# Mutating a nanobody against a DUF6705 protein

Target, a DUF6705 domain-containing protein from Flavobacteriaceae: MLFNCKAQIVTNLHKPQKYGTSGYYYKDLNNDLNNFEGTWLYTNGNDSLTIIFEKQQNKNIQYDNTNYYIDAIIGEYKYVENGLEKINTLENLDNNHYNPYDYNLLADVIYKYGDLSCVDCQPGNITIKGKFSQPDCDIPSTPKIIVRYYVENNMEKLSFLLMSSTYRGNPLGLEPQCQGFAIPYGYYTLIKQ

Starting nanobody: EVQLVESGGGLVQAGGSLRLSCAASGSISDDNIMGWYRQAPGKQRVVVASILFFGGIYYSNSVKGRFTISRDNAKNTVYLQMNSLKPEDTAVYYCWLLDWDDNQYWGQGTQVTVSS

Co-folded model of the target and the binder:
């Protein structure tokens, strides 16, 4: 018998109670995350942003005395500016990380039409939010992502927002901690490939 | 902790205008949502308008076309320009902020009274 396994309390990732409670599995019970899987492309002239998203299930989050499990979207990206590849992290998908925080895109929060946090949502929209990182770029204010899935003219699309969490408004005058932060903050419309 | 400081309420004749302001201070991430709710006498508090940090806007149907929400992100301040006011707009107006962690914060409210 295999049994240092502990019983999990399974609850919904959408609108979770006491998110981060030890012994809980925050599961995507409605399969809301499934819509985000795949390869997504933004283009504007000679600029492009490629994102590959994958759904992760039952992944352990452990820190200090806290130990819980989640479903999530993880991903990696490639950015091209004026025909020049500025950054490409796509190979990190092949590393099969145990900790989902070791991917450069992670989204583990779901908002849907009718939710308080989704006041501008349309029926059928699904929104996820999470974090962004760039390798070799220590950023005190971790960049964040908000990603909305929708269908327009029979095309699956993402509205992908990349933003600084604390320093975008720069009320303290803080400078970015790293050179060559490659992807401009803002909105990108990506089309499923 | 986040603190919201409201201003701009008052008494106005029907057809008039008011501008509400609300400044947020404290430990605020740039990914907040700000907005306005109102509570008319004997009614539940309902959303009036809200605005995402990067410009997504919602208006309730009762105010669409008459009210304009805007924000100054450098100051974490939200504004509500209320035009063509009606007696039905009489309410206590509450500033509202939702942070990245879904914590809600409320102002103390400001009275808006529209006389007929």
């Amino acid at each position: 018998m295999l049994f240092n396994c502990k019983a999990q309390i399974v609850t919904n990732l959408h609108k979770p109670q006491k998110y981060g409670t030890s012994g809980y599995y925050y599961k995507d019970l409605n399969n809301d995350l499934n819509n985000f899987e795949g390869t997504w492309l933004y283009t504007n002239g000679n600029d492009s942003l490629t994102i590959i998203f994958e759904k992760q299930q039952n992944k352990n989050i452990q820190y200090d005395n806290t130990n819980y499990y989640i479903d999530a979207i993880i991903g990696e990206y490639k950015y091209v500016e004026n025909g020049l590849e500025k950054i490409n992290t796509l190979e990190n998908l092949d590393n099969n990380h145990y900790n989902p925080y070791d991917y450069n895109l992670l989204a583990d929060v779901i908002y849907k039409y009718g939710d308080l946090s989704c006041v501008d949502c349309q029926p059928g929209n699904i929104t996820i939010k999470g974090k962004f990182s760039q390798p070799d770029c220590d950023i005190p204010s971790t960049p964040k992502i908000i990603v909305r899935y929708y269908v327009e003219n029979n095309m699956e699309k993402l509205s992908f927002l990349l933003m600084s969490s604390t320093y975008r408004g720069n009320p303290l005058g803080l400078e970015p901690q790293c050179q060559g932060f490659a992807i401009p903050y803002g909105y990108y419309t990506l089309i499923k490939q | 902790e986040v603190q919201l400081v409201e201003s701009g309420g008052g008494l106005v004749q029907a057809g008039g205008s008011l501008r509400l302001s609300c400044a947020a201070s404290g430990s605020i991430s740039d990914d907040n949502i700000m907005g306005w709710y109102r509570q008319a006498p004997g009614k539940q508090r309902v959303v009036v308008a809200s605005i995402l940090f990067f410009g997504g806007i919602y208006y309730s149907n009762s105010v669409k076309g008459r009210f304009t929400i805007s924000r100054d992100n450098a100051k974490n301040t939200v504004y509500l320009q209320m035009n063509s006011l009606k007696p039905e707009d009489t309410a206590v107006y509450y500033c509202w902020l939702l942070d990245w962690d879904d914590n809600q914060y409320w102002g103390q409210g400001t009275q808006v009274t529209v006389s007929s």

The site spans target strands bearing Lys129, Lys144, Ile146 and Met163, and loops bearing Tyr111, Leu116, Ser117 and Val119. Numbering is sequential along each chain, not by antibody convention. Every structure and change in binding here is predicted, not measured. Each round mutates the working design, the best nanobody so far, and is compared with it.

## Round 1

Problem: CDR1 Ile33 rests against target Ser117, and CDR3 Trp96 against target Leu116. Could I33Y and W96E boost predicted binding?

Solution: No, they are predicted to reduce it, and both are dropped. No reliable pose emerges. Glutamate may be a poor neighbor for leucine, or tyrosine too bulky.

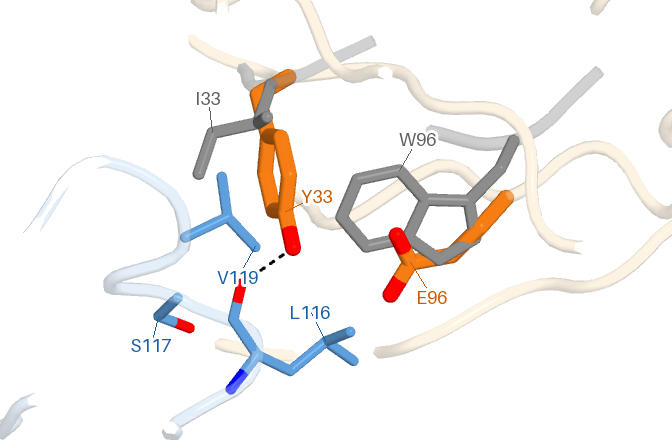
I33Y and W96E near target Leu116, Ser117 and Val119, with old side chains gray, new ones orange and target residues blue. In every panel, a dashed line is a polar contact in that particular model; the description keeps to bonds found in a majority of the models.

## Round 2

Problem: CDR2 Phe54 touches target Leu161, Met163 and Tyr187. CDR3 Trp100 contacts target Lys129, Lys144, Ile146 and Met163. Do F54V and W100E weaken or strengthen predicted binding?

Solution: They weaken predicted binding and are discarded. The placement becomes uncertain, perhaps because two large rings leave a largely hydrophobic surface.

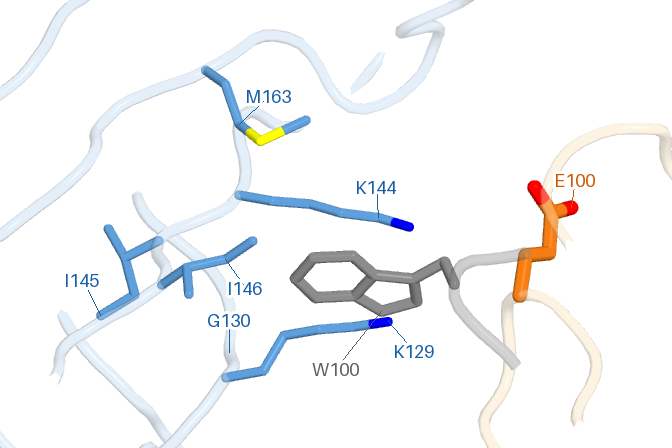
W100E beside target Lys129, Lys144, Ile146 and Met163.

## Round 3

Problem: CDR2 Leu52 and Ile57 only graze target Asp120. Are L52A and I57F a help, a hindrance or neither?

Solution: A predicted help, and both enter the working design. Ala52 brushes target Val119, while Phe57 brushes Val119 and Asp120. Such faint contacts do not explain the gain.

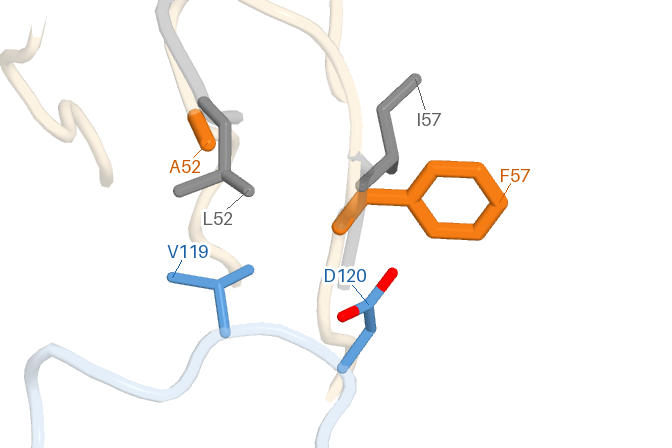
L52A and I57F near target Val119 and Asp120.

## Round 4

Problem: CDR1 Met34 has no lasting target contact. How would M34V change engagement?

Solution: It strengthens modelled engagement and is kept. Val34 makes no steady contact either, but the pose shifts. Binder Phe53 meets target Tyr111 and Ile146, and binder Asp102 regains its starting salt bridge to target Lys129, while binder Ile33 leaves target Val119. Valine may act indirectly, by reseating the loops.

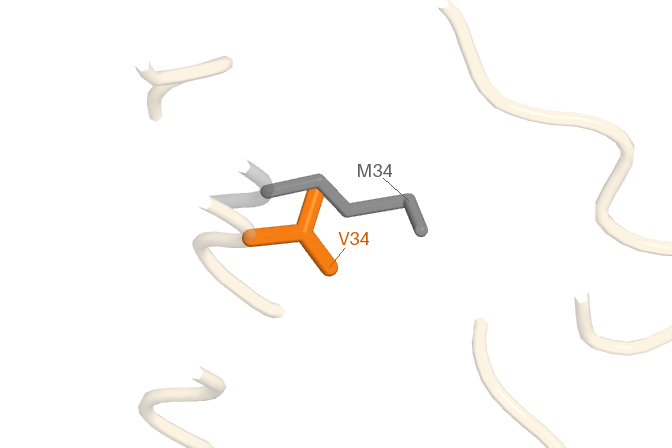
M34V, with no target residue close enough to draw.

## Round 5

Problem: CDR2 Phe53 lies against target Tyr111 and Ile146, and CDR3 Leu98 against target Ser117. Do F53T and L98F improve predicted binding?

Solution: No, predicted binding is far worse, so neither stays. Thr53 holds only Ile146. Phe98 touches Ser117 and Tyr111, while binder Asp102 stops packing against that tyrosine. The relocated ring may be a poor substitute for Phe53.

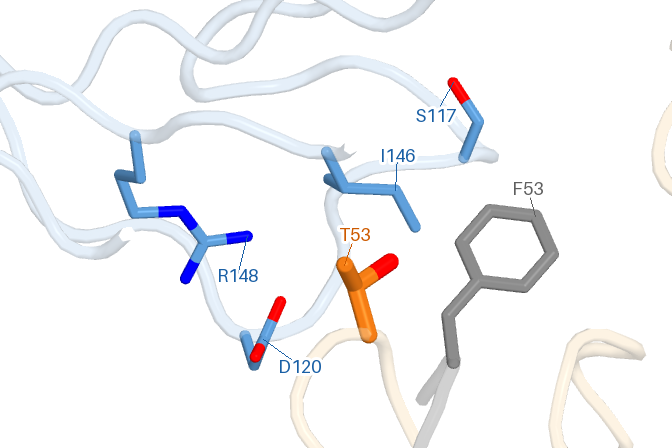
F53T near target Ser117, Ile146 and Arg148, with the old binder laid onto the new pose.

## Round 6

Problem: Binder Leu98 still sits against target Ser117. Could L98R boost predicted binding?

Solution: No, it is predicted to reduce binding and is set aside. Arg98 keeps the contact and adds a hydrogen bond to Ser117, which may not repay the cost of partly burying a charge.

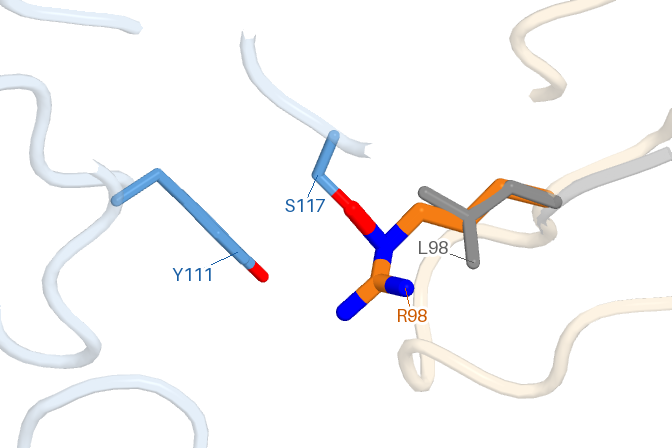
L98R beside target Tyr111 and Ser117.

## Round 7

Problem: CDR1 Asp31 forms a salt bridge with target Lys144. CDR3 Asp102 forms one with target Lys129 and hydrogen-bonds to target Tyr111. Do D31L and D102W weaken or strengthen predicted binding?

Solution: They weaken it greatly in the prediction and are dropped. No dependable pose remains, plausibly because both lysines lose their acidic partners.

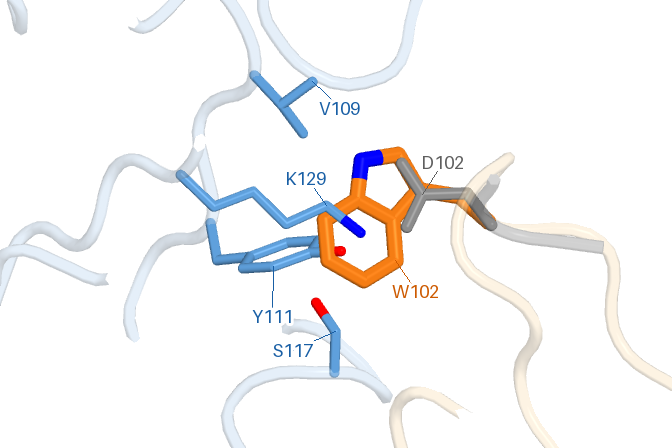
D102W near target Tyr111 and Lys129, with the variant laid onto the earlier design's pose.

## Round 8

Problem: CDR2 Ala52 now lacks a steady contact, and CDR3 Gln104 skims target Leu116. What is the verdict on A52L and Q104E?

Solution: A predicted help, and both carry forward. The restored Leu52 packs against target Asp120, while Glu104 still only skims Leu116. Framework Val47 and Trp106 gain contacts with target Val119 and Leu116, respectively. Broader hydrophobic packing may explain the gain, though neither mutation can be credited alone.

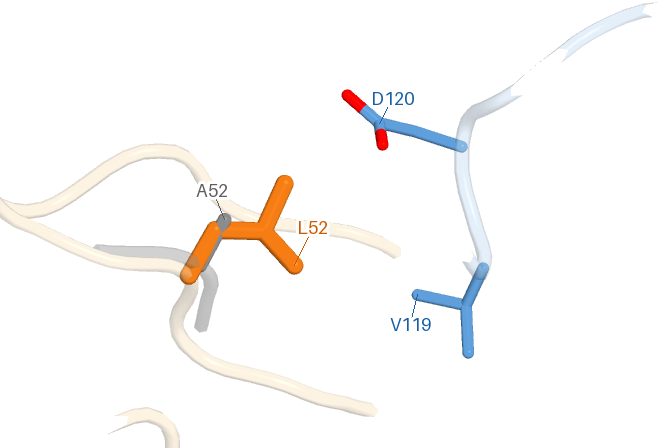
A52L beside target Val119 and Asp120.

## Round 9

Problem: Binder Phe53 contacts target Tyr111 and Ile146, while CDR3 Asp101 just reaches target Lys129. How would F53N and D101H change engagement?

Solution: They sharply weaken modelled engagement and are rejected. The pose is unresolved. Asparagine probably suits this nonpolar patch poorly, though losing an acid near Lys129 may also matter.

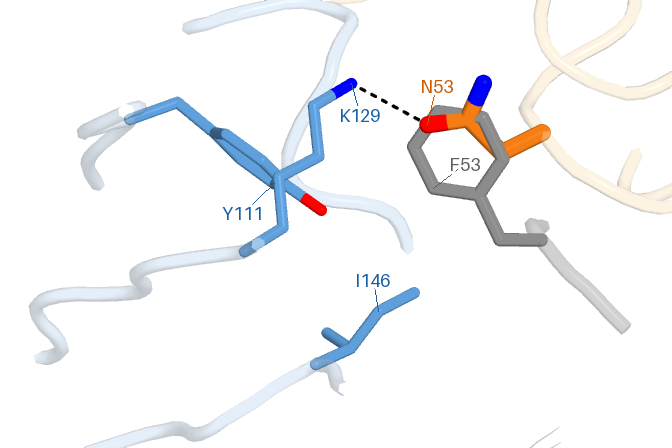
F53N near target Tyr111, Lys129 and Ile146.

## Round 10

Problem: Binder Asp31 pairs with target Lys144, and binder Ile33 touches target Ser117. Do D31N and I33T improve predicted binding?

Solution: No, predicted binding is much worse, with no trustworthy pose, and both are discarded. Asparagine keeps aspartate's shape but not its charge, suggesting the salt bridge matters, although the smaller, polar Thr33 could be responsible.

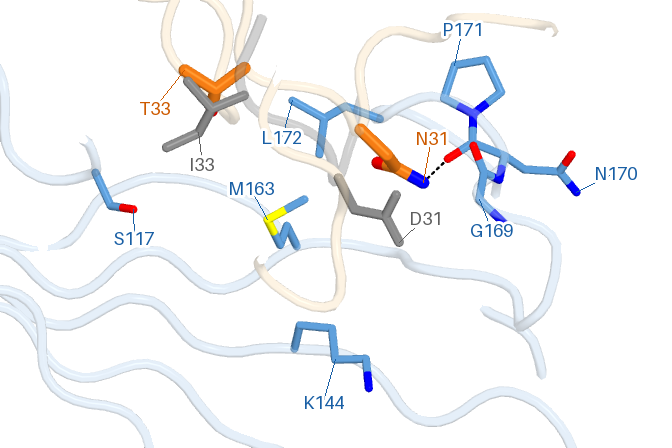
D31N and I33T near target Ser117, Lys144 and Met163.

## Round 11

Problem: Binder Leu98 leans on target Ser117. Could L98V boost predicted binding?

Solution: No, it is predicted to reduce binding greatly, so leucine stays. Val98 hardly reaches target Tyr111 and Ser117. Binder Glu104 gains a salt bridge to target Lys15, but binder Asp102 loses its bridge to target Lys129, and binder Phe54 leaves target Lys144. Valine may be too short to support the surrounding contacts.

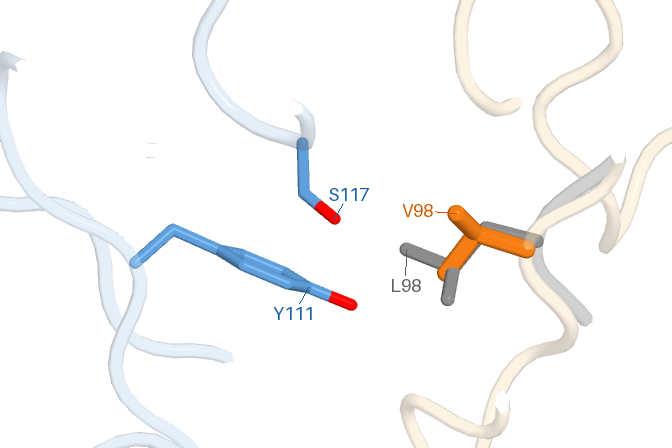
L98V beside target Tyr111 and Ser117.

## Round 12

Problem: Binder Phe53 touches target Tyr111 and Ile146, and binder Phe54 covers target Lys144, Ile146, Leu161 and Met163. Do F53I and F54L weaken or strengthen predicted binding?

Solution: They weaken predicted binding severely and are dropped. Ile53 contacts Ile146 and Met163 but not Tyr111. Leu54 keeps only Leu161 and picks up target Pro171 and Leu172. Hydrophobicity alone seems insufficient here, and flat rings probably fit better.

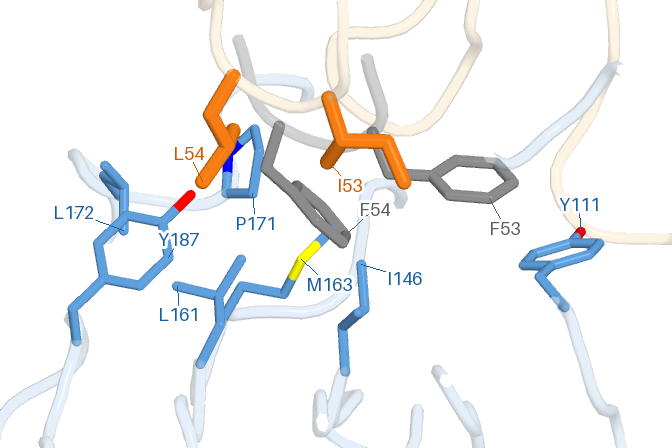
F53I and F54L among target Tyr111, Ile146, Leu161, Met163, Pro171 and Leu172.

## Round 13

Problem: Binder Asp31 bridges to target Lys144, and binder Leu98 contacts target Ser117. Are D31I and L98I a help, a hindrance or neither?

Solution: A predicted hindrance, and neither is kept. Ile31 trades the salt bridge for packing against target Tyr167, while Ile98 touches target Leu116 and Ser117. Binder Phe54 loses target Lys144 and Ile146. These losses apparently outweigh the added packing.

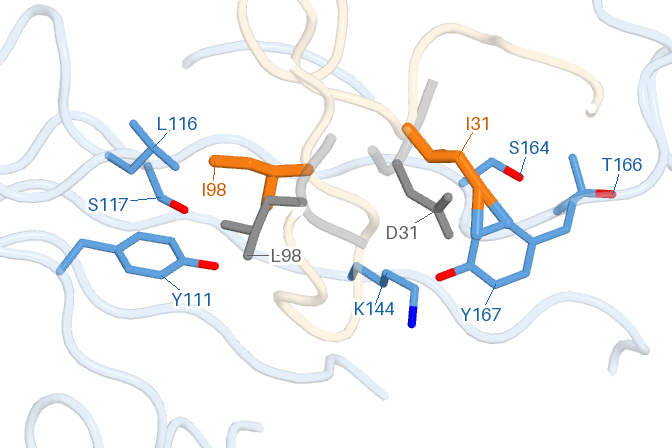
D31I and L98I near target Leu116, Ser117, Lys144 and Tyr167.

## Round 14

Problem: CDR2 Tyr58 lies against target Val119 and Asp120, and CDR3 Asp99 grazes target Lys129. How would Y58F and D99G change engagement?

Solution: They strengthen modelled engagement and join the working design. Phe58 keeps only Val119, and Gly99 still grazes Lys129. Binder Phe53 gains target Ser117 and Thr127, and binder Asp31 gains target Met163. Binder Ile33 loses Ser117, and binder Phe54 loses target Lys144 and Met163. Shedding the hydroxyl may suit Val119, or glycine may let CDR3 settle.

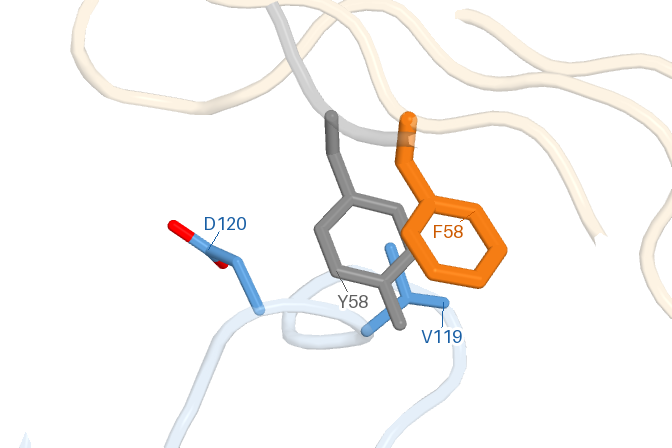
Y58F beside target Val119 and Asp120.

## Round 15

Problem: CDR1 Asp30 has no stable contact. Binder Asp102 bonds with target Tyr111 and Lys129 but sits near the like-charged target Asp108. Do D30Q and D102R improve predicted binding?

Solution: No, predicted binding is far worse, and both are dropped. Gln30 remains without a steady partner. Arg102 forms a salt bridge with Asp108 and a hydrogen bond with target Tyr19, but abandons Tyr111 and Lys129. Binder Trp100 also loses its hydrogen bond to Lys129, suggesting that this lysine is the more valuable partner.

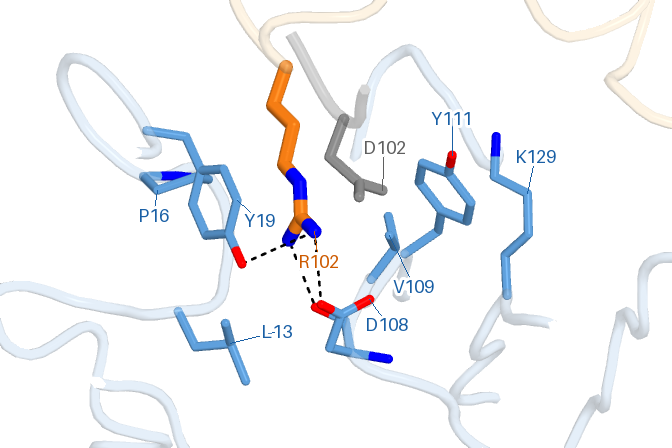
D102R among target Tyr19, Asp108, Tyr111 and Lys129.

## The final design

The best design comes from round 14 and carries M34V, I57F, Y58F, D99G and Q104E. Its predicted binding is far better than the start's, with a confidently modelled interface.

Final nanobody: EVQLVESGGGLVQAGGSLRLSCAASGSISDDNIVGWYRQAPGKQRVVVASILFFGGFFYSNSVKGRFTISRDNAKNTVYLQMNSLKPEDTAVYYCWLLGWDDNEYWGQGTQVTVSS

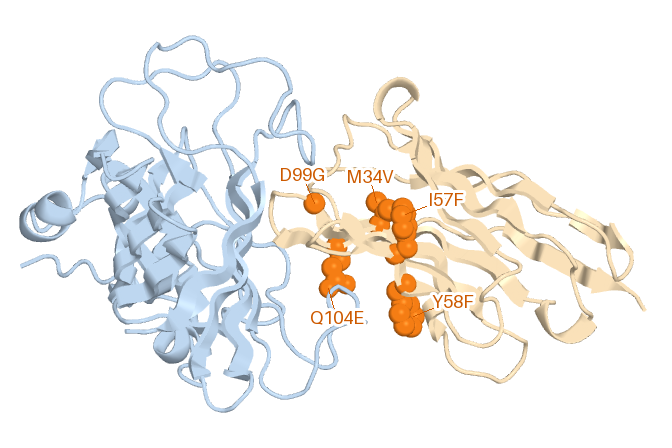
The final complex, target pale blue and binder pale orange, with side chains that differ from the start as orange spheres.

## What this target wants

The predictions favor aromatic rings over the target's strands: binder Phe53 against target Tyr111 and Ile146, binder Phe54 against target Ile146, Leu161 and Tyr187, and binder Trp100 against target Lys129, Lys144 and Met163. They also favor acids at binder positions 31 and 102, facing target Lys144 and Lys129. These positions were changed only in paired mutations, so their individual roles are inferred.

Along the target's loop, binder Tyr37, Trp96 and Trp106 cover Leu116, while binder Val47 and Phe58 cover Val119. Leucine fares best among the residues tried at binder position 98, and valine beats methionine at 34 without steady target contact.

The predictions discourage replacing the rings with smaller or polar side chains, putting arginine or valine at 98, and giving up either lysine salt bridge, even for a new one elsewhere.